# A nanobody against a helix and strand of an AsnC/Lrp regulator

The surface this nanobody covers is made of a short helix, the edge of a neighbouring β-strand and the loops beside them, with an arginine from the start of the chain at its rim. It belongs to an AsnC/Lrp family transcriptional regulator from Paracoccaceae, and the sequence here may be just one domain of that protein.

Target: MRCVFVQFRCQPGKTYAVADAIYEREVVSELYSTSGEYDLIAKVYIPEEADVGHWLNETLFGIEGIARTLTTMTFRAF

Starting nanobody: QVQLVESGGGSVQAGGSLRLSCAASGQTFSIHLFGWFRQAPGKEREGVAALDTVYGDTYYADSVKGRFTVSLDNAKNTVYLQMNSLKPEDTALYYCAALDFDTTGRLFPEMYVYWGQGTQVTVSA

The predicted pose of the binder on its target:
């Protein structure tokens, strides 16, 4: 499994609905609400063989209520 | 959906120049990043250059910095790769790619969703 962090900015009033939908995908180990330019941050596990961009689009980014995202690539866990 | 069509490939002697074009069509308003990638025979596809459509920032692989320039003509939805001072090691199939979300992996091919068919660049010694 490959790990990336995804931050989500949600449309007004949609943050809880988006969080529920993300959680129900069963692909995140941690999901938090945040302050600042984004409303949520998720630690996302992606299959090692998957194309990351295609997988994210198919699994997470189609969720209604997302306004924008930022995907942070990771290389090493400590 | 976004469609990408590359053109401008060809053969050139070392030290020469080529300009690649990538015409984008479809839902082009959603594109956040354009990227240029290349694949030489027997090698993995590698990032060459990328352009952020929101802030205008550009990114380059170390091997092409100072020689290649990526640019965008918004009116034509066309991204260009100007390749100067070409070397035989630049020989490859060049791909245009696009992405509709932001990422720190701007030169990583696995991040990109939309791809062109590729255009061949051959640089002879």
């Amino acid at each position: 499994m490959r790990c990336v962090f995804v931050q989500f900015r949600c449309q007004p009033g949609k943050t809880y609905a988006v969080a529920d939908a993300i959680y129900e995908r069963e692909v995140v180990s941690e999901l938090y609400s945040t302050s600042g330019e984004y409303d949520l941050i998720a630690k996302v596990y992606i299959p090692e063989e998957a194309d990351v961009g295609h997988w994210l689009n198919e699994t997470l980014f189609g969720i209604e209520g997302i306004a924008r995202t930022l995907t942070t690539m990771t290389f090493r866990a400590f | 959906q976004v469609q990408l069509v590359e053109s401008g490939g060809g053969s050139v002697q070392a030290g020469g120049s080529l300009r690649l074009s990538c015409a984008a069509s479809g839902q082009t308003f959603s594109i956040h990043l354009f990227g240029w990638f290349r694949q030489a025979p027997g090698k993995e596809r590698e990032g060459v250059a990328a352009l952020d459509t929101v802030y205008g920032d550009t990114y380059y692989a170390d091997s092409v910095k100072g020689r290649f320039t990526v640019s965008l003509d918004n009116a034509k939805n066309t991204v260009y790769l100007q390749m100067n001072s070409l070397k035989p090691e630049d020989t490859a199939l060049y791909y245009c790619a696009a992405l509709d979300f932001d990422t720190t992996g701007r030169l990583f091919p696995e991040m990109y969703v939309y791809w062109g068919q590729g255009t061949q660049v051959t640089v002879s010694a």

Residues are numbered sequentially along each chain, not by an antibody scheme. Every structure and every change in binding described here is a prediction, not a measurement.

The starting nanobody meets the target through its CDR3 loop. Binder residues 102 to 104 run along the target's strand edge, from L70 to M73, while binder E110 and V113 meet the target helix at V52 to H54. Binder F101 and M111 each touch both helix and strand. Each variant is made from the template, the best design so far, and compared with it.

## CDR3 across the helix and strand

Binder D100 only grazes target N57, so what does removing its charge with D100N do? Computed binding stays about level, and the template is unchanged. N100 rests against target G53 and makes a backbone hydrogen bond to N57, while binder F101 loses touch with target F61. The gains and the loss may cancel.

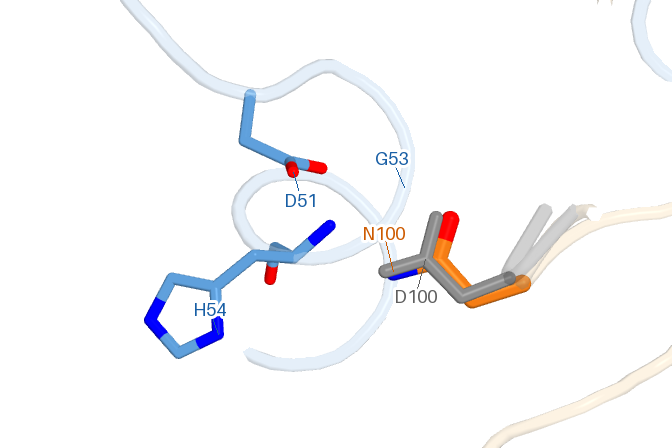
D100N near target D51, G53 and H54, with the old binder laid onto the new pose, the old side chain gray, the new one orange and target residues blue. These views use one predicted model apiece and draw its polar contacts as dashes; some don't hold up in repeat predictions, and the text doesn't count them.

Binder Y112 has no lasting contact with the target. What happens when Y112D puts a small acid there? The modelled interface deteriorates sharply, and the nanobody can no longer be placed with confidence. The contacts do not explain this, though the ring may support the shape of CDR3.

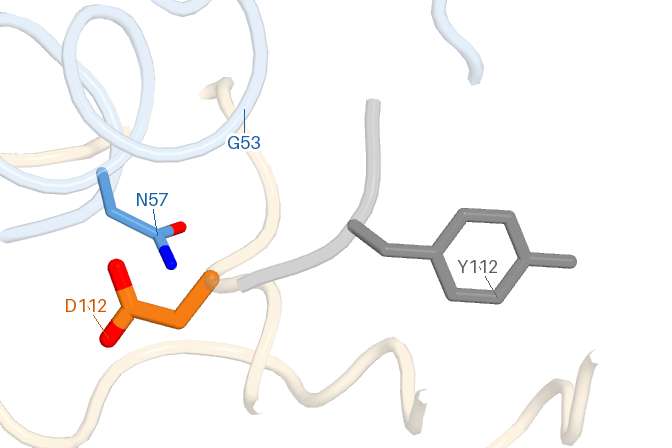
Y112D laid onto the template's pose, with target G53 and N57.

How does G105I fare, adding a branched side chain where the binder's glycine just brushes target M73? Computed binding goes down steeply, with no reliable pose. Glycine takes little room and allows unusual backbone angles, and the loop may need either property here.

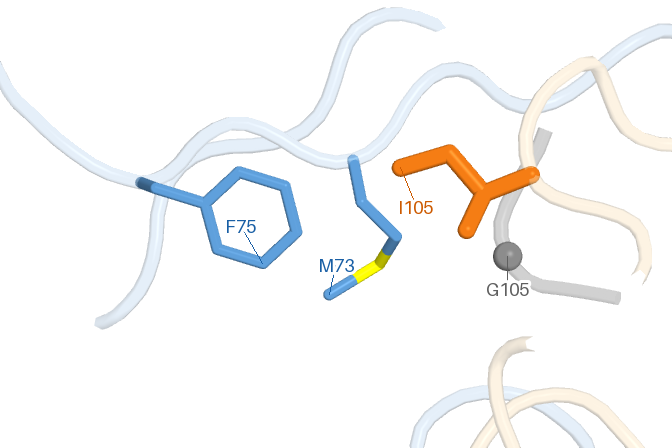
G105I beside target M73 and F75.

Binder F101 lies against target G53, L56, F61 and T71. What comes of exchanging its ring for an arginine in F101R? The modelled interaction gets far weaker, and no dependable arrangement emerges. A likely reason is that this largely nonpolar patch offers a charged group little in return for the water it must shed.

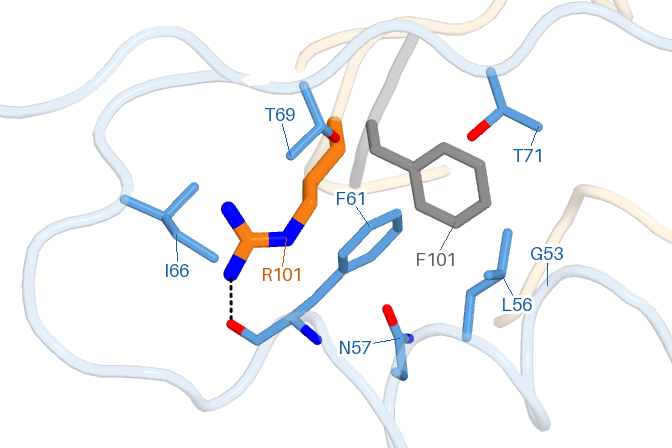
F101R among target G53, L56, F61 and T71.

## CDR2

Binder Y55, in CDR2, makes no consistent contact with the target. What does the smaller, polar side chain of Y55N bring? Computed binding goes up by a large margin, and this variant becomes the template. N55 has no steady contact either, and the only gain is that binder E110 now lies against target M73. That hardly accounts for so large a change, so the effect may be indirect.

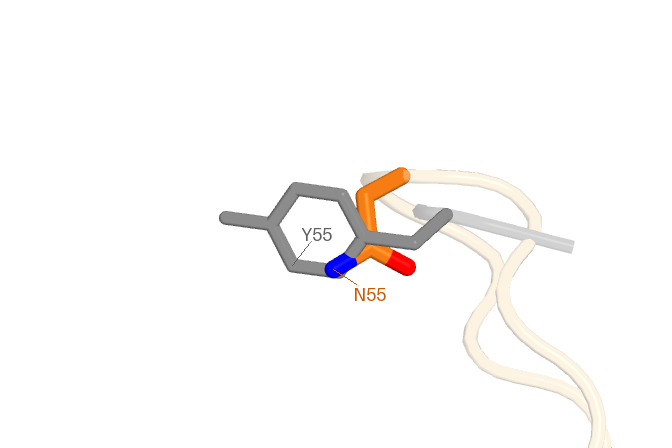
Y55N, with no target residue close enough to be drawn.

## The strand edge and the helix face

Binder T104 pairs its backbone with target T71, rests on T72 and hydrogen-bonds to the backbone of M73. What if T104Y carries the hydroxyl out on an aromatic ring? The modelled interface deteriorates badly, leaving the nanobody's position uncertain. The bond to the target backbone probably needs a hydroxyl held close to the binder's main chain.

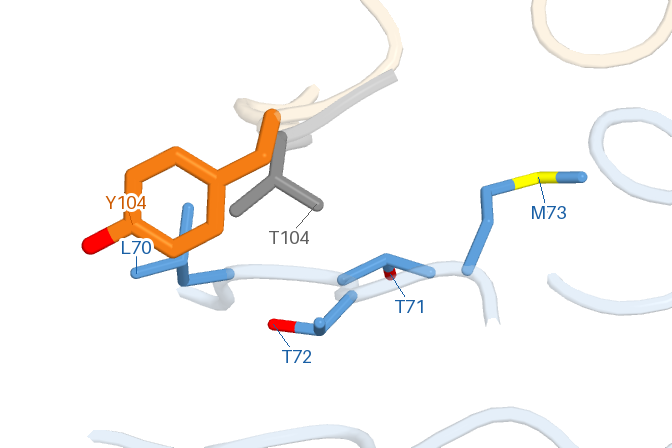
T104Y beside target L70, T71, T72 and M73.

What does one more carbon do in V113L, where the binder's valine touches target G53 and H54 and makes a backbone hydrogen bond to H54? The modelled interaction is about as strong as before, so the template keeps valine. Leucine retains those contacts and reaches target N57. However, binder D100 loses the hydrogen bond it makes to N57 in this template, and binder F101 comes away from target L56 and N57, which may offset the gain.

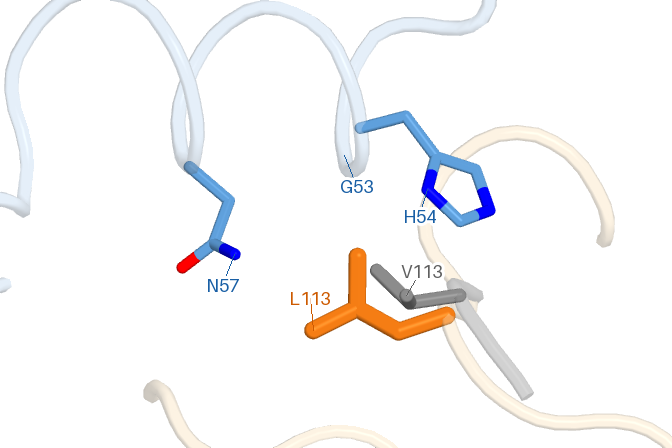
V113L with target G53, H54 and N57.

In the current template, binder Y112 skims target D51. How does a small, neutral hydroxyl side chain serve in Y112T? Computed binding goes far down, and the prediction offers no trustworthy pose. Since threonine is uncharged, the earlier result with aspartate probably reflects more than charge.

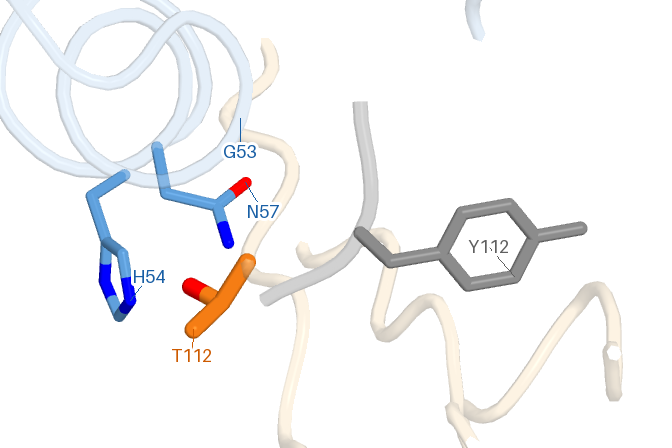
Y112T laid onto the template's pose, with target G53, H54 and N57.

And T104Q, which offers a flexible amide where the binder's threonine holds target T71, T72 and M73? The modelled interaction becomes much weaker, with no settled placement. Glutamine can form hydrogen bonds, but like tyrosine it probably holds its polar group too far out.

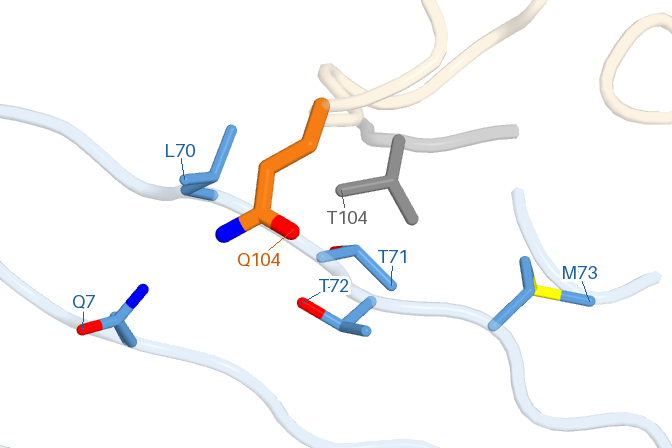
T104Q with target Q7, L70, T71, T72 and M73.

## Around target R2, V52 and M73

Binder E110 forms a salt bridge with target R2, shares a backbone hydrogen bond with G53 and lies against M73. What follows when E110K reverses its charge? The modelled interface improves, and E110K joins Y55N in the template.

K110 makes backbone-to-backbone hydrogen bonds with both target V52 and G53, although its positive charge now sits near that of R2. Binder F108 also trades its contact with target F75 for one with R2. The salt bridge thus seems dispensable, and a better backbone fit at the start of the helix may outweigh the repulsion.

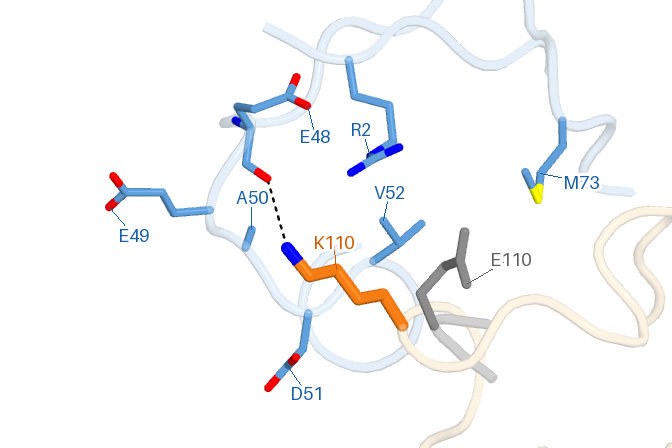
E110K with target R2, E48, E49, D51, V52 and M73.

Binder T103 rests on target T71 and hydrogen-bonds to its backbone. What does T103V do, keeping the shape but replacing the hydroxyl with a methyl? Computed binding goes down heavily. The pose shifts, and V103 only grazes target L70, T71 and M73. Binder F101 leaves target N57 and F61 for V52 and M73, while binder D100 loses its bond to target N57 and ends up near the like charge of D51. The hydroxyl appears to keep the loop in register with the strand.

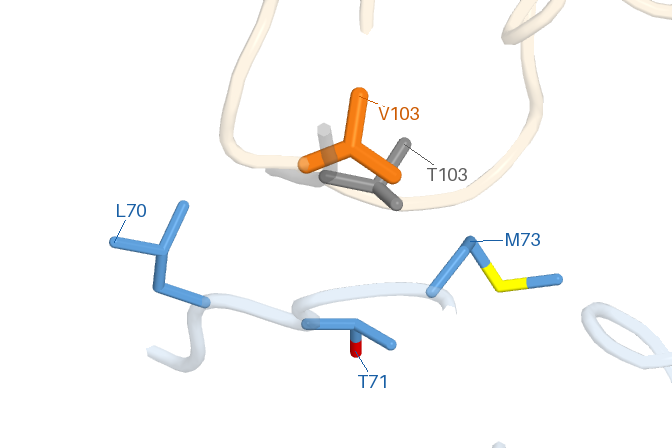
T103V beside target L70, T71 and M73.

Binder G105 still lies at the very edge of contact with target M73. What of G105L, whose side chain branches farther from the backbone than isoleucine's? The modelled interaction is far weaker, and the complex has no reliable geometry. Moving the branch does not help, which suggests that the trouble lies in giving up glycine.

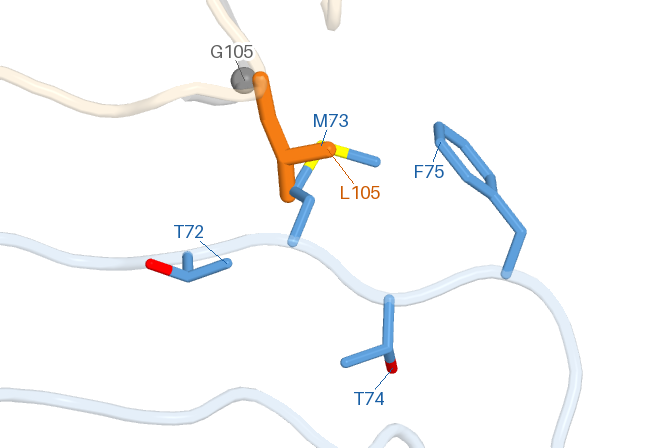
G105L laid onto the template's pose, with target T72, M73, T74 and F75.

Binder M111 nestles against target V52, T71 and M73. How does another long, flexible side chain do there in M111R? The modelled interface deteriorates severely, and no convincing pose remains. Arginine has the reach, but probably brings a charge into a spot suited to nonpolar packing.

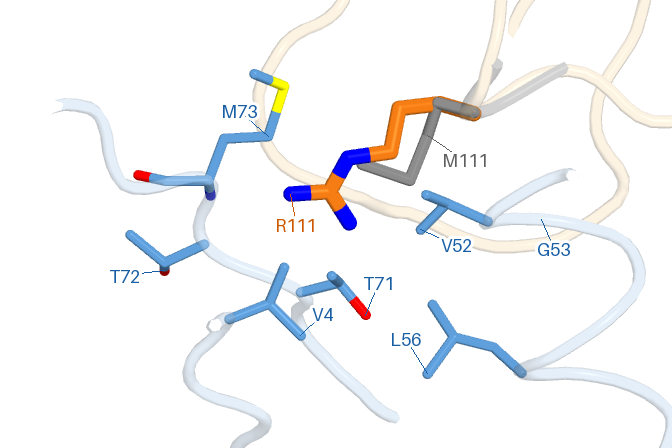
M111R laid onto the template's pose, with target V4, V52, L56, T71 and M73.

## The two flanks of CDR3

Binder Y112 now lightly touches target H54. What happens with the hydrophobic replacement Y112L? Computed binding goes down a long way, and the nanobody's placement is unresolved. Hydrophobicity alone seems not to supply whatever tyrosine provides.

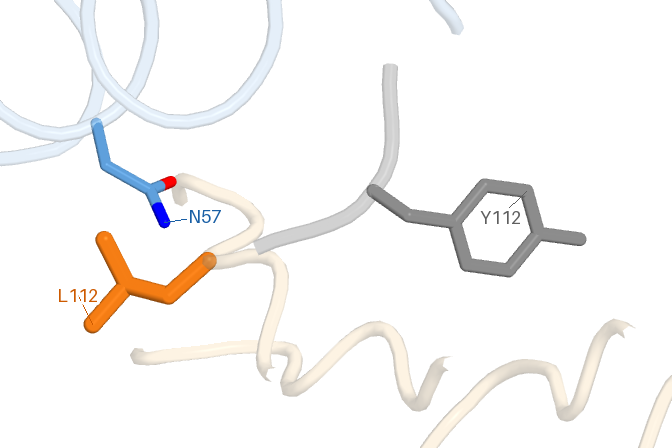
Y112L laid onto the template's pose, with target N57.

What about T104V, which matches the shape of the binder threonine that lies along target T71 and T72 and bonds to the backbone of M73? The modelled interaction gets much weaker, without a dependable pose. Valine is about the same size but has no hydroxyl. Together with tyrosine and glutamine, it suggests that this position needs both a short side chain and a hydrogen-bonding group.

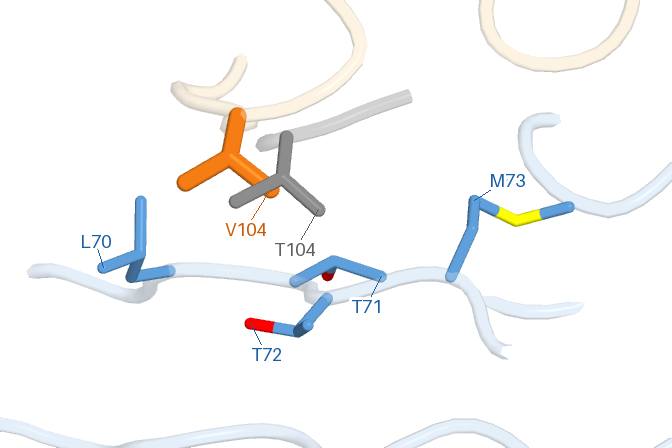
T104V beside target L70, T71, T72 and M73.

What does G105P do, setting a compact, rigid ring where the binder's glycine skims target M73? Computed binding goes down drastically, and the nanobody finds no clear position. Like isoleucine and leucine, proline adds bulk and restricts the backbone, so either effect could be responsible.

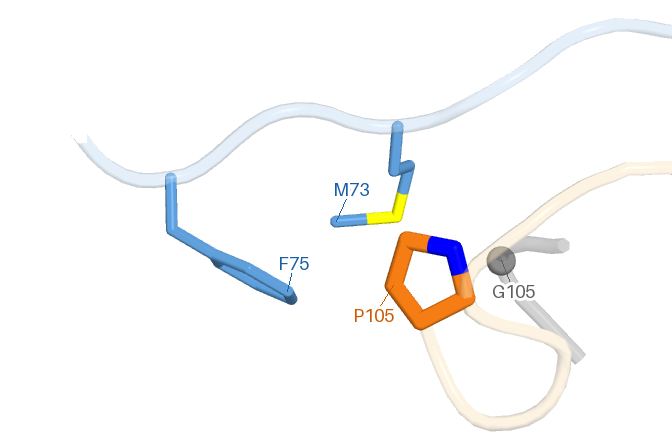
G105P laid onto the template's pose, with target M73 and F75.

Y112N makes the same exchange as Y55N, this time at the binder tyrosine that brushes target H54. How does it play out here? The modelled interface deteriorates greatly, and no pose can be trusted. Acidic, polar and aliphatic replacements have all fared alike, so the large ring may brace the loop, a role that target contacts would not reveal.

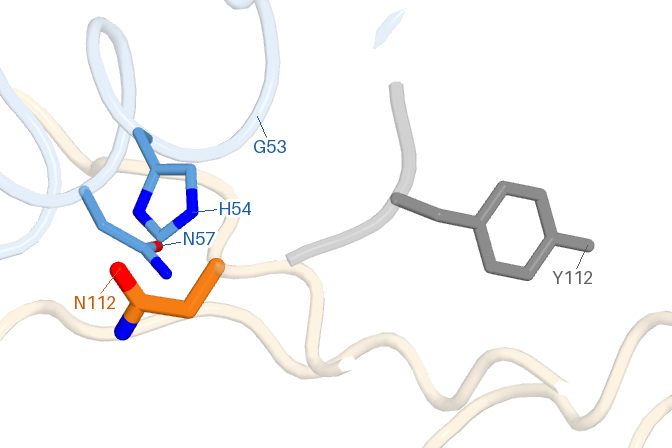
Y112N laid onto the template's pose, with target G53, H54 and N57.

Binder F108 leans on target R2 and M73. What results when F108D exchanges the ring for an acid? The modelled interaction gets far weaker. D108 forms a salt bridge with target R2 but no longer rests against M73, and the ion pair probably cannot make up for the surface the ring covered.

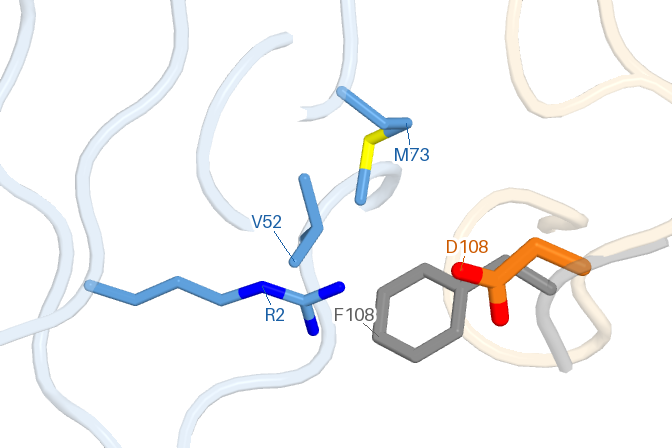
F108D with target R2, V52 and M73.

Binder D102 lies against target L70 and pairs its backbone with T71. How does a nonpolar side chain do there in D102L? Computed binding goes down, and the template keeps aspartate. L102 makes the same contacts, so they do not explain the drop. Aspartate may better suit the solvent or the shape of the loop.

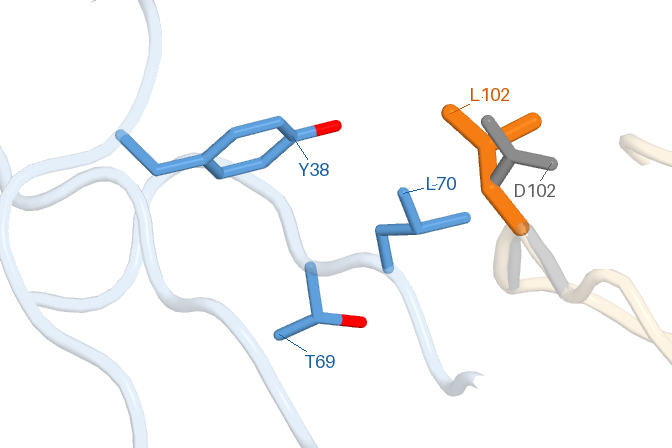
D102L with target Y38, T69 and L70.

## The whole interface

The best design carries Y55N/E110K. Its computed binding is far stronger than that of the starting nanobody, and its interface is predicted with confidence.

Final nanobody: QVQLVESGGGSVQAGGSLRLSCAASGQTFSIHLFGWFRQAPGKEREGVAALDTVNGDTYYADSVKGRFTVSLDNAKNTVYLQMNSLKPEDTALYYCAALDFDTTGRLFPKMYVYWGQGTQVTVSA

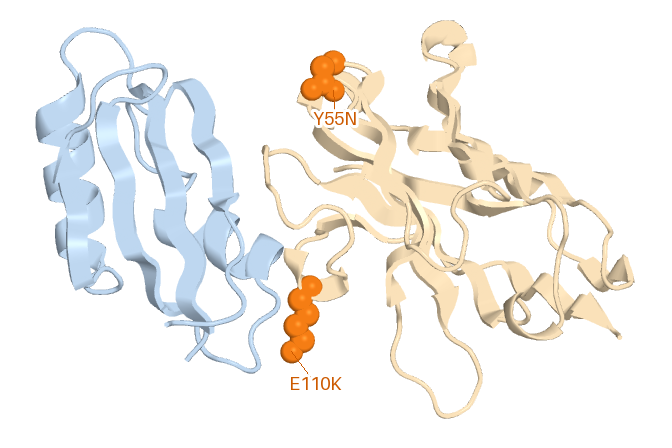
The final complex, with the target pale blue, the binder pale orange and the side chains changed by Y55N/E110K as orange spheres.

What does this target want from a binder? The predictions favor a loop that pairs with the target's strand edge, with aspartate at binder position 102, short hydroxyl side chains at 103 and 104 for the backbone of target T71 and M73, and glycine at 105. They also favor nonpolar packing, from binder F101 against target L56 and F61, binder M111 against target V52 and M73, and binder F108 against target R2 and M73.

At the helix, the favored design makes backbone hydrogen bonds through binder K110 and V113, with lysine preferred to glutamate at 110. Asparagine at binder position 100 and leucine at 113 are each tolerated without gain. Binder N55 and Y112 are favored for reasons the contacts leave open. The predictions argue against charging the nonpolar positions, removing or extending the threonine hydroxyls, replacing binder G105 or Y112, and giving up packing for a salt bridge with target R2.